Side-chain replacements in a minibinder against an Allisonella lipoprotein

A tyrosine on a loop of the target, the host cell surface-exposed lipoprotein from Allisonella, gathered a row of side chains from the first helix of an 86-residue minibinder. The binder's second helix ran across a surface rich in methionines and acidic residues, and its third lay against the target's hydrophobic N-terminal helix. All structures and effects on binding described here came from a structure prediction model and are, at best, reasonable estimates rather than measurements.

Target sequence: MKKIYLALGLTAILLLNAGCGGSEGTGGIGGDARPETMQEQALHDDSVSVEYINALINGIEYAENMHMSKHDVYEQLCSPYGENFSEDAAAWAVAHMSDIDWKANALATAKTYRNDMHMSRNEVYEQLTSDSGENFTKEEADYAVAHMDDPDNAENSEGTN

Starting binder sequence: MSEELRKIVENARELLKEQVKKRVRKAITPEIVPIGAIMFVKNFLREKLMNLGYSEEEIKRVVAEVIQENIPVLEEALREALEELS

Computed backbone of the complex, before any changes:
Amino acid sequence: MKKIYLALGLTAILLLNAGCGGSEGTGGIGGDARPETMQEQALHDDSVSVEYINALINGIEYAENMHMSKHDVYEQLCSPYGENFSEDAAAWAVAHMSDIDWKANALATAKTYRNDMHMSRNEVYEQLTSDSGENFTKEEADYAVAHMDDPDNAENSEGTN
Amino acid sequence: MSEELRKIVENARELLKEQVKKRVRKAITPEIVPIGAIMFVKNFLREKLMNLGYSEEEIKRVVAEVIQENIPVLEEALREALEELS
């Protein structure tokens, strides 16, 4: 118990200083001639209630801006202290987030734990996969830990310079 | 402090308690629960503040203040959840 309280203090400091990949320009907003994805079609579906559409919009923002797992996006959407959507709207929203690269989110989260919180590879994997932690799938976490130490090909992560 | 910001902060405190309770399910590495709960609440705060137009610098400051002020709440929620599980 005493070690837990010391870890909480250190964890809070490290998380508060961690560089989240708060990318403002979320990809996939381009309007080209290609067929729309399921996510794009859902966003324009006049037969879907405003509650469901707003849940989808909020879910996409959480996933893209905060690199969350699919399960944690669902929880953020329907928690009464979070976004307080209905469970049906939250479930529908995450089922229609077809453009989110969930393993890329796991990778971004792994890099935060690895580089900003100085976790071992095994600690990162456990934190990612645990249903008490980030609740990524094993496949997503496997991809993340396999790639989290790779060289960054982007200038400061974007590569658009 | 605006009324809107105060409500967001109050929700973040309750969200922290909720997430600790939800994450304490089985005997697992003790650090996983607090790390996961803090990250979840940080993501909530960042998203709400971004949508209100706060700058990244302001967001970092507000998130740090809220999390630090609520470490005792986290510790109590974790203690209670672990005791009920045992």
């Amino acid at each position: 118990m005493k070690k837990i309280y010391l870890a909480l203090g250190l964890t809070a400091i490290l998380l508060l200083n961690a560089g989240c990949g708060g990318s403002e320009g979320t990809g996939g907003i381009g309007g080209d001639a290609r067929p729309e994805t399921m996510q794009e079609q859902a966003l324009h579906d006049d037969s879907v209630s405003v509650e469901y559409i707003n849940a989808l919009i909020n879910g996409i923002e959480y996933a893209e801006n905060m690199h969350m797992s699919k399960h944690d996006v669902y929880e953020q959407l329907c928690s009464p202290y979070g976004e307080n959507f209905s469970e049906d709207a939250a479930a529908w929203a995450v089922a229609h987030m077809s453009d989110i690269d969930w393993k890329a989110n796991a990778l971004a989260t792994a890099k935060t734990y690895r580089n900003d919180m100085h976790m071992s590879r095994n600690e990162v994997y456990e934190q990612l996969t645990s249903d008490s932690g980030e609740n990524f799938t094993k496949e997503e976490a496997d991809y993340a830990v396999a790639h989290m130490d790779d060289p960054d090909n982007a200038e400061n992560s974007e590569g658009t310079n | 402090m605006s009324e809107e910001l105060r409500k967001i902060v109050e929700n973040a405190r309750e969200l922290l308690k909720e997430q600790v309770k939800k994450r304490v399910r089985k005997a697992i590495t003790p650090e996983i629960v607090p790390i996961g709960a803090i990250m979840f609440v940080k993501n909530f705060l960042r998203e709400k503040l971004m949508n209100l137009g706060y700058s990244e610098e302001e967001i970092k400051r507000v998130v740090a203040e809220v999390i630090q002020e609520n470490i005792p709440v986290l510790e109590e929620a974790l203690r209670e959840a672990l005791e009920e599980l045992s």

Each mutant was made from the running best, initially the starting design, and compared with it. All replacements were in the binder.

Glu75Asp shortened a glutamate in the binder's third helix that rested against target Tyr5 and Leu8. The predicted effect was strongly negative, and the complex could not be modelled with confidence. Since the charge was unchanged, the cause may have been aspartate's shorter reach or its lower tendency to form a helix.

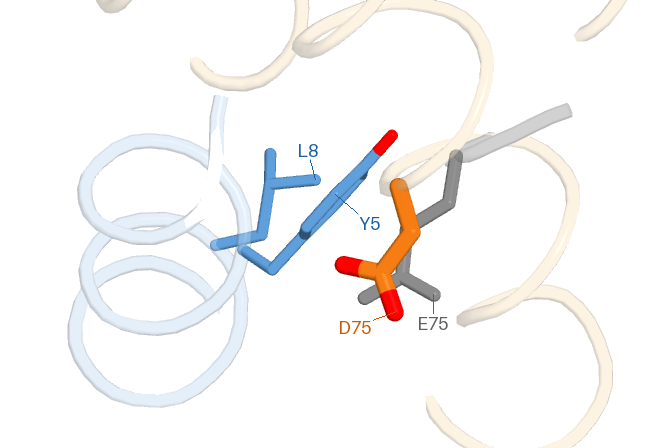
Glu75Asp overlaid on the earlier pose near target Tyr5 and Leu8, with the old side chain in gray, the new in orange and target residues in blue. The close-ups each come from a single predicted structure, whose polar contacts are dashed; the text follows the consensus of the predictions, so the two can differ.

Ile35Met changed a second-helix residue nestled among target Thr11, Tyr113, Met117, Met119 and Gln127. A large predicted loss followed, with no reliable placement of the binder. Methionine is also hydrophobic but is longer and more flexible, which suggested that this pocket was sensitive to shape.

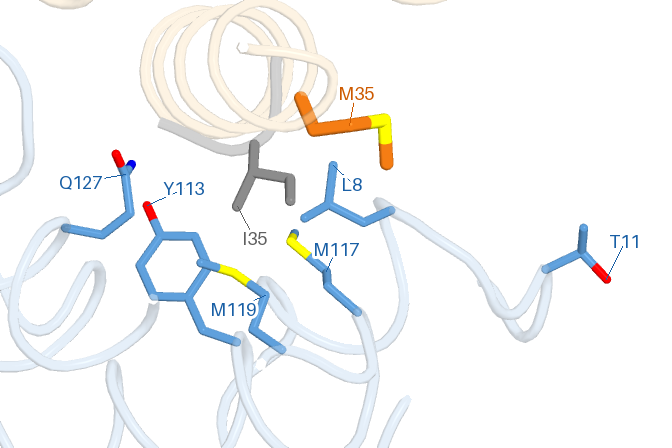
Ile35Met among target Leu8, Thr11, Tyr113, Met117, Met119 and Gln127.

One turn along, Ile38Asn replaced a side chain that lay against target Ala12 and Leu15. This too gave a large predicted loss and left the binding geometry uncertain. A polar amide probably gained little from these nonpolar neighbours in return for shedding its water.

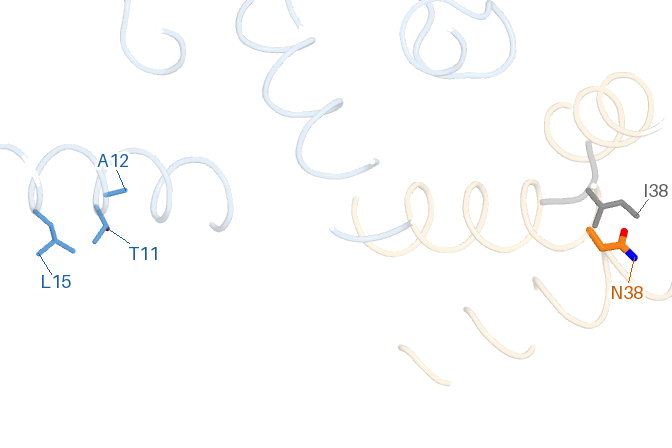
Ile38Asn beside target Thr11, Ala12 and Leu15.

Phe40Gln altered a second-helix residue that contacted target Met68, Asp72, Glu75 and Gln76 and made a backbone hydrogen bond to Gln76. The predicted effect was strongly negative. No dependable arrangement of the chains emerged, perhaps because glutamine could not supply the broad packing surface of the ring.

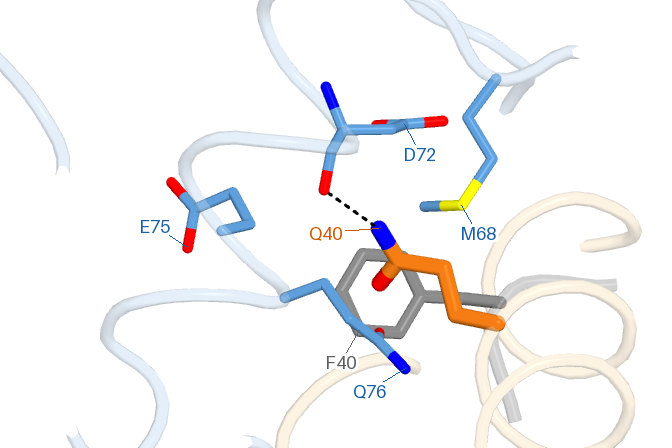
Phe40Gln with target Met68, Asp72, Glu75 and Gln76.

The next mutant combined Glu14Gln, Leu15Ile and Gly36Asn. Binder Glu14 and Leu15 both leaned on target Tyr81, while Gly36 only grazed target Gln127 and Glu134. The result was a large predicted loss. Both first-helix positions kept their contact with Tyr81, and Asn36 reached target Gly133 and hydrogen-bonded to Glu134. However, binder Arg23 and Ile32 lost their backbone hydrogen bonds to target Ser132 and Gln127, respectively. A side chain in place of glycine may have crowded this target loop, although its effect was not isolated.

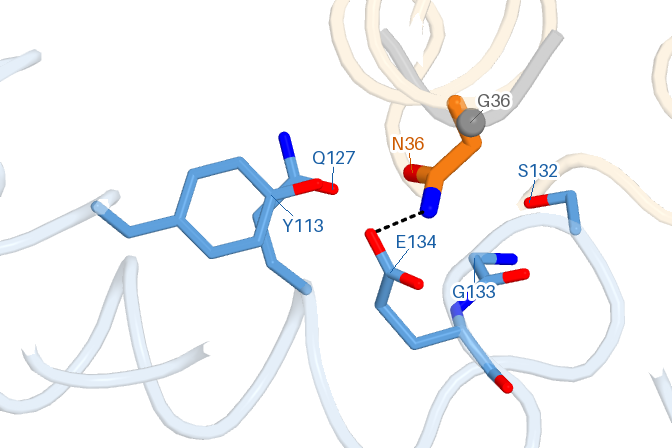
Gly36Asn near target Tyr113, Gln127, Ser132, Gly133 and Glu134.

Asn11Met exchanged another first-helix neighbour of target Tyr81 for a longer, nonpolar residue. The predicted effect was strongly negative, and the binder could not be placed reliably. Methionine often sits well against aromatic rings, so the original contact offered no clear explanation.

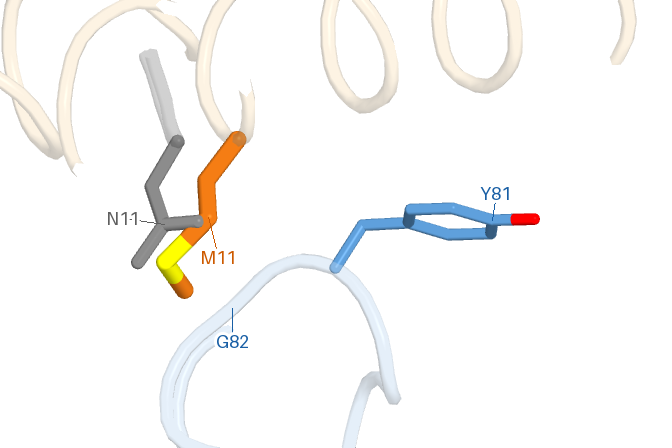
Asn11Met beside target Tyr81 and Gly82.

Asn11Ile put a compact, branched side chain at the same contact with target Tyr81. It also produced a large predicted loss without a trustworthy model of the complex. Taken together, the two mutants suggested that asparagine's polarity or shape suited this position better than added hydrophobic surface.

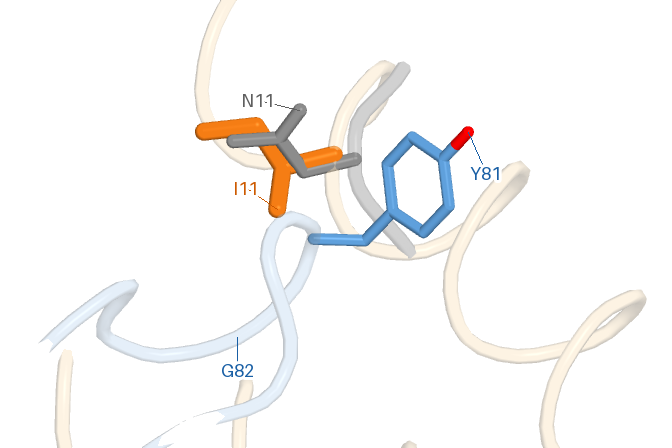
Asn11Ile overlaid on the earlier pose beside target Tyr81 and Gly82.

Glu47Lys reversed a charge in the second helix. The glutamate had touched target Tyr62 and hydrogen-bonded to Asn65, while lying against the similarly charged Glu61. The predicted effect was positive, and this mutant became the running best. Lys47 formed salt bridges with target Glu61 and Glu83, hydrogen-bonded to Asn58 and still lay along Tyr62. Turning repulsion into attraction at this acidic patch was the likely reason.

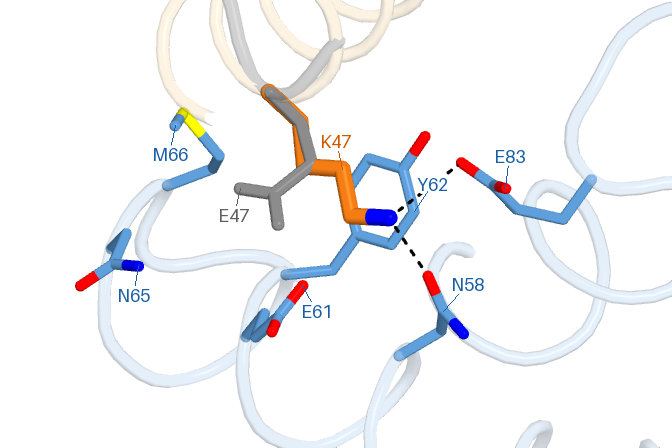
Glu47Lys among target Asn58, Glu61, Tyr62, Asn65, Met66 and Glu83.

With Lys47 in place, Phe40Arg put a positive charge where the ring had met target Met68, Asp72, Glu75 and Gln76. The outcome was a predicted loss. Arg40 made salt bridges with target Asp72 and Glu75 and a hydrogen bond to Gln76, but the Met68 contact disappeared, as did the salt bridge from binder Arg23 to Asp72. The new arginine apparently gave up nonpolar packing and competed for an acid that already had a partner.

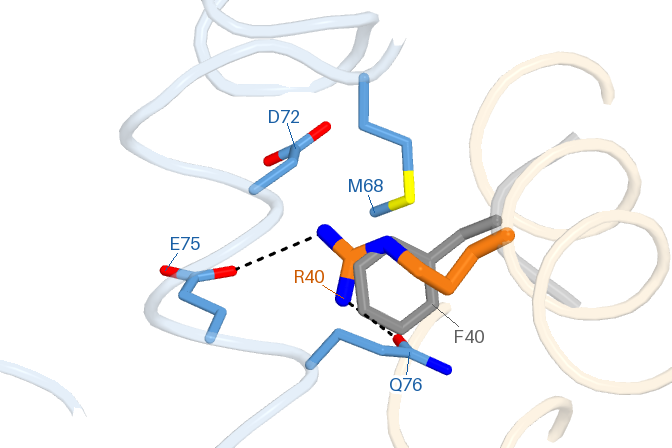
Phe40Arg with target Met68, Asp72, Glu75 and Gln76.

Asn43Leu replaced a second-helix amide that sat against target Met66 and Met68. The predicted loss was large, and the binder's position became uncertain. Leucine would ordinarily suit methionine neighbours, so these contacts did not account for the result.

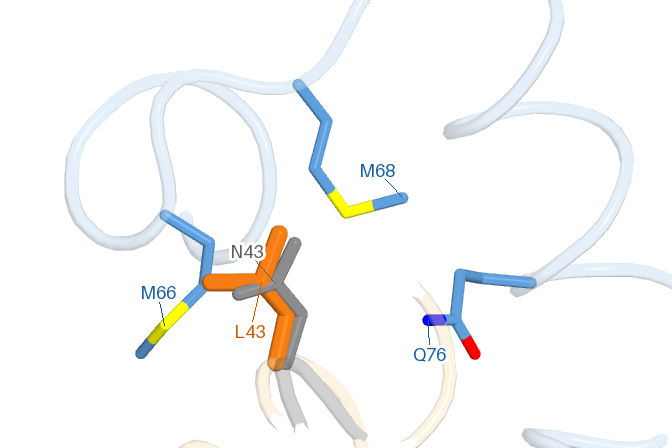
Asn43Leu overlaid on the earlier pose near target Met66, Met68 and Gln76.

Ile32Glu, Met39Leu and Lys48Glu were introduced together along the second helix. Ile32 had contacted target Glu126, Gln127, Ser130 and Ser132, Met39 had rested on target Tyr113, and Lys48 had paired with target Glu83. Their joint predicted effect was strongly negative. Glu32 gained hydrogen bonds to both serines but sat near Glu126, Leu39 scarcely reached Tyr113, and Glu48 faced Glu83 with a like charge. Repulsion and looser packing could both have contributed.

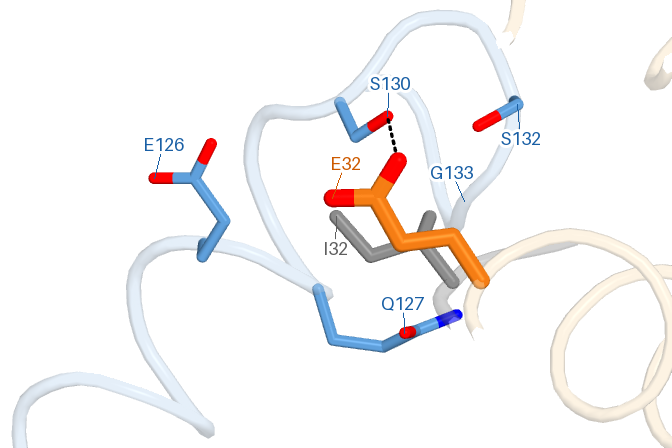
Ile32Glu near target Glu126, Gln127, Ser130, Ser132 and Gly133.

Pro34Ala changed a residue early in the second helix that, in the running best, only brushed target Leu8. It brought a predicted gain and was carried forward alongside Lys47. Ala34 settled against Leu8 and binder Ile38 regained contact with target Ala12, although binder Ile32 lost touch with target Ser130. Removing proline's backbone constraint may have let the helix sit more comfortably against the target's N-terminal helix.

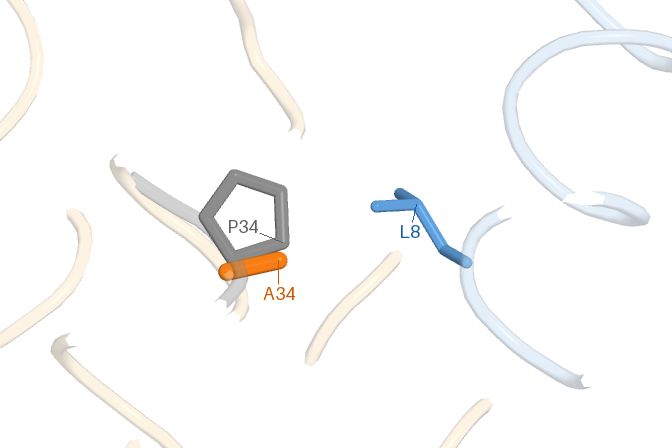
Pro34Ala beside target Leu8.

Another mutant carried Ile32Thr, Lys47Tyr and Ile71Tyr. Ile32 had lain against target Glu126 and Ser132, Lys47 had bridged target Glu61 and Glu83, and Ile71 in the third helix had made only glancing contact with target Ala12. The predicted effect was negative. Thr32 no longer reached Glu126, and Tyr47 kept the hydrogen bond to target Asn58 but could form no salt bridges. Tyr71 met target Tyr5 and Gly9, while binder Gln68 parted from target Leu16. The missing charge at position 47 was a plausible cause, though not separable from the other changes.

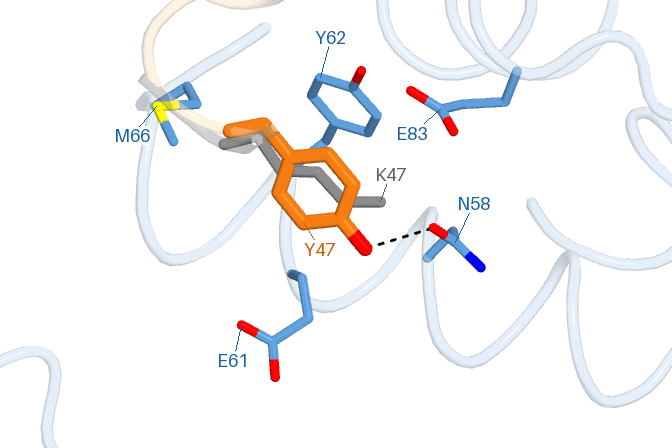
Lys47Tyr among target Asn58, Glu61, Tyr62, Met66 and Glu83.

Phe40Glu placed an acid at the ring's site beside target Met68, Asp72, Glu75 and Gln76. A predicted loss resulted. Glu40 retained the backbone hydrogen bond to Gln76 but lost contact with target Met68 and Glu75 and lay close to the negative charge of Asp72. Binder Asn11 also left target Tyr81. Since neither charge had matched phenylalanine, lost ring packing seemed the common cause, with repulsion a possible addition here.

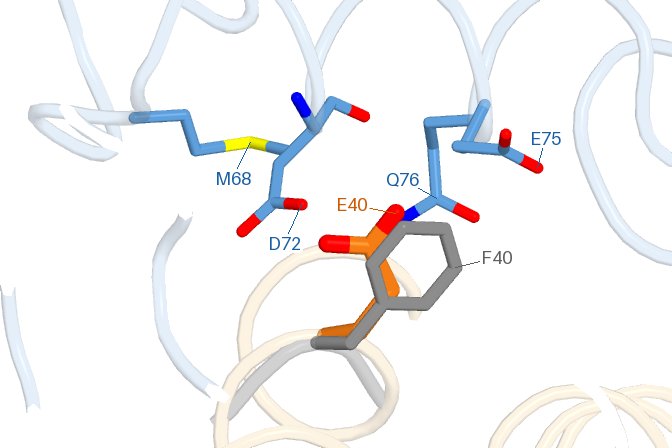
Phe40Glu with target Met68, Asp72, Glu75 and Gln76.

Phe40Gln was then combined with Ile38Leu and Arg79Glu. The ring had occupied its usual site by target Met68, Ile38 had touched target Ala12 and Leu15, and Arg79 had been only marginally in contact with target Tyr5. The combined predicted effect was negative. Gln40 hydrogen-bonded to target Gln76 and the backbone of Asp72 but missed Met68 and Glu75, Leu38 kept only Leu15, and Glu79 stayed peripheral. The new hydrogen bonds seemingly did not make up for reduced packing. The loss was milder than for Phe40Gln alone, but both the background and the accompanying replacements differed.

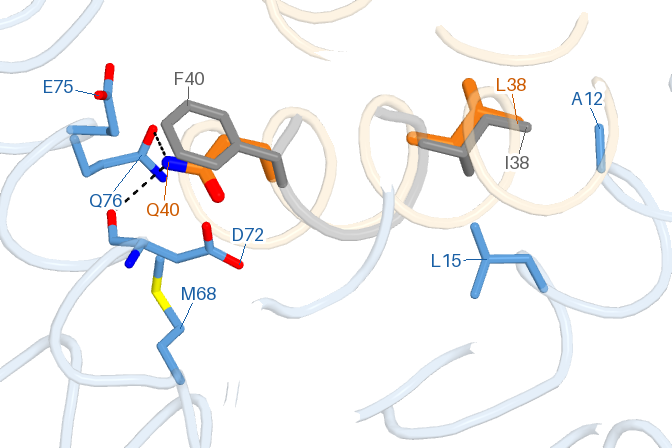
Phe40Gln and Ile38Leu with target Ala12, Leu15, Met68, Asp72, Glu75 and Gln76.

Glu14Gln, Ile35Pro and Asn43Lys altered separate patches. Glu14 had touched target Tyr81, Ile35 had sat among target Thr11, Tyr113, Met117 and Gln127, and Asn43 had met target Met66 and Met68. The predicted loss was large, and the binder shifted on the target. Pro35 touched only target Met117 and Met119, and binder Ala34 and Ile38 came away from target Leu8 and Ala12, although Lys43 gained a salt bridge with target Glu134. Proline may have distorted the helix and underfilled the pocket, but no single replacement could be held responsible.

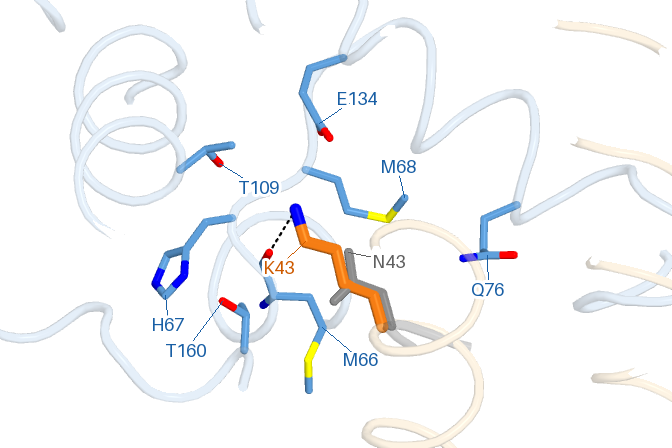
Asn43Lys with nearby target residues, including Met66, Met68, Gln76 and Glu134.

Ile35Val removed one carbon from the side chain lodged among target Thr11, Tyr113, Met117 and Gln127. The predicted effect was negative. Val35 kept Tyr113 and Met117 but no longer reached the others. Nearby, binder Arg23 traded its contacts with target Ser132 for a salt bridge with target Glu134. Read alongside the methionine and proline mutants, this suggested that the pocket favored both the length and the branching of isoleucine.

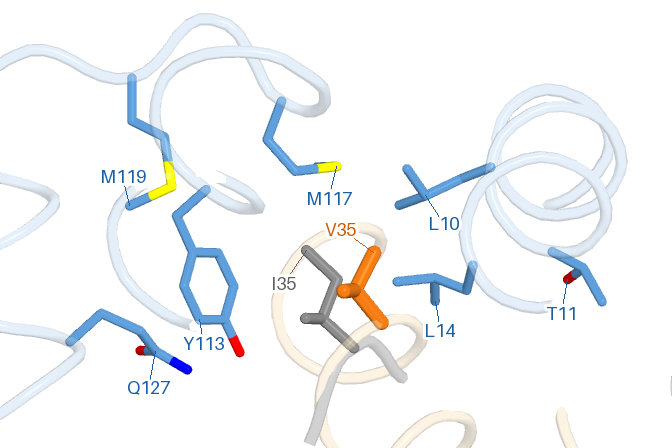
Ile35Val among target residues including Thr11, Tyr113, Met117, Met119 and Gln127.

Ala27Gly, Glu56Gln and Ala64Met were made together. Neither Ala27, in the loop after the first helix, nor Glu56, in the third helix, had any persistent contact with the target, whereas Ala64 touched target Leu16. The combination gave a predicted gain and became the running best. Met64 lay against Leu16, Gly27 and Gln56 still had no regular partners, and binder Ile28 gained contact with target Ser132. Methionine may have covered the leucine more fully, or glycine may have eased the loop toward the target, but the contributions were not separated.

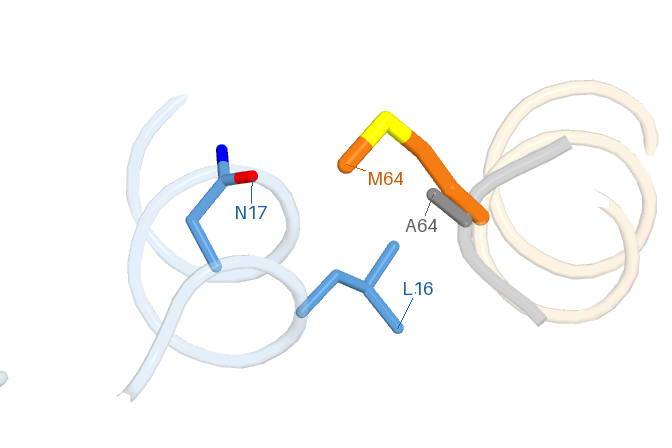
Ala64Met beside target Leu16 and Asn17.

That mutant was the best design overall. It carried Ala27Gly, Pro34Ala, Glu47Lys, Glu56Gln and Ala64Met, and showed a large predicted gain over the start, with a confidently modelled interface.

Final binder sequence: MSEELRKIVENARELLKEQVKKRVRKGITPEIVAIGAIMFVKNFLRKKLMNLGYSQEEIKRVVMEVIQENIPVLEEALREALEELS

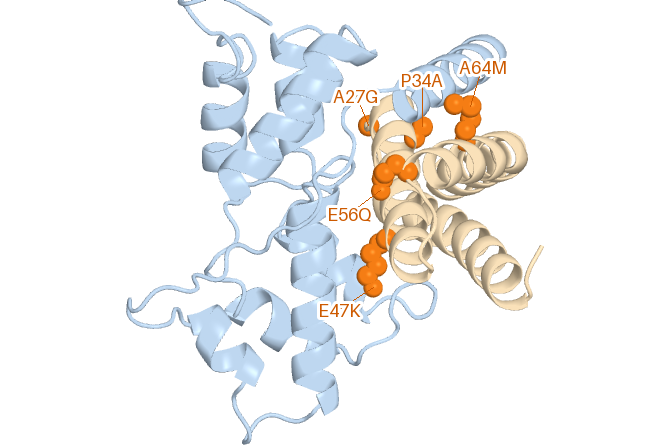
The whole final complex, with the target in pale blue, the binder in pale orange and side chains that differ from the start as orange spheres.

Against this target, the predictions favored a second helix with closely fitted hydrophobic side chains: isoleucine at 35 in the pocket by target Tyr113 and Met117, isoleucine at 38 against target Ala12 and Leu15, and phenylalanine at 40 between target Met68 and Gln76. Alanine was preferred to proline at 34. Around this core, the best design met the target's acids with positive charges, most clearly Lys47 with target Glu61 and Glu83, and also Lys48, Lys22 and Arg23 with target Glu83, Glu75 and Asp72, respectively. It kept the first helix on target Tyr81 and held binder Arg23 and Ile32 against the target loop around Ser132. Glycine at binder positions 27 and 36 and methionine at 64 were supported only by combined replacements.

The predictions disfavored polar or charged residues at binder position 40, asparagine at 38, a reshaped side chain at 35, and acids placed against target acids. They also favored keeping binder Asn11 and Asn43 over the hydrophobic alternatives tried, and binder Glu75 over aspartate. New hydrogen bonds or salt bridges brought no predicted gain in mutants that gave up core packing.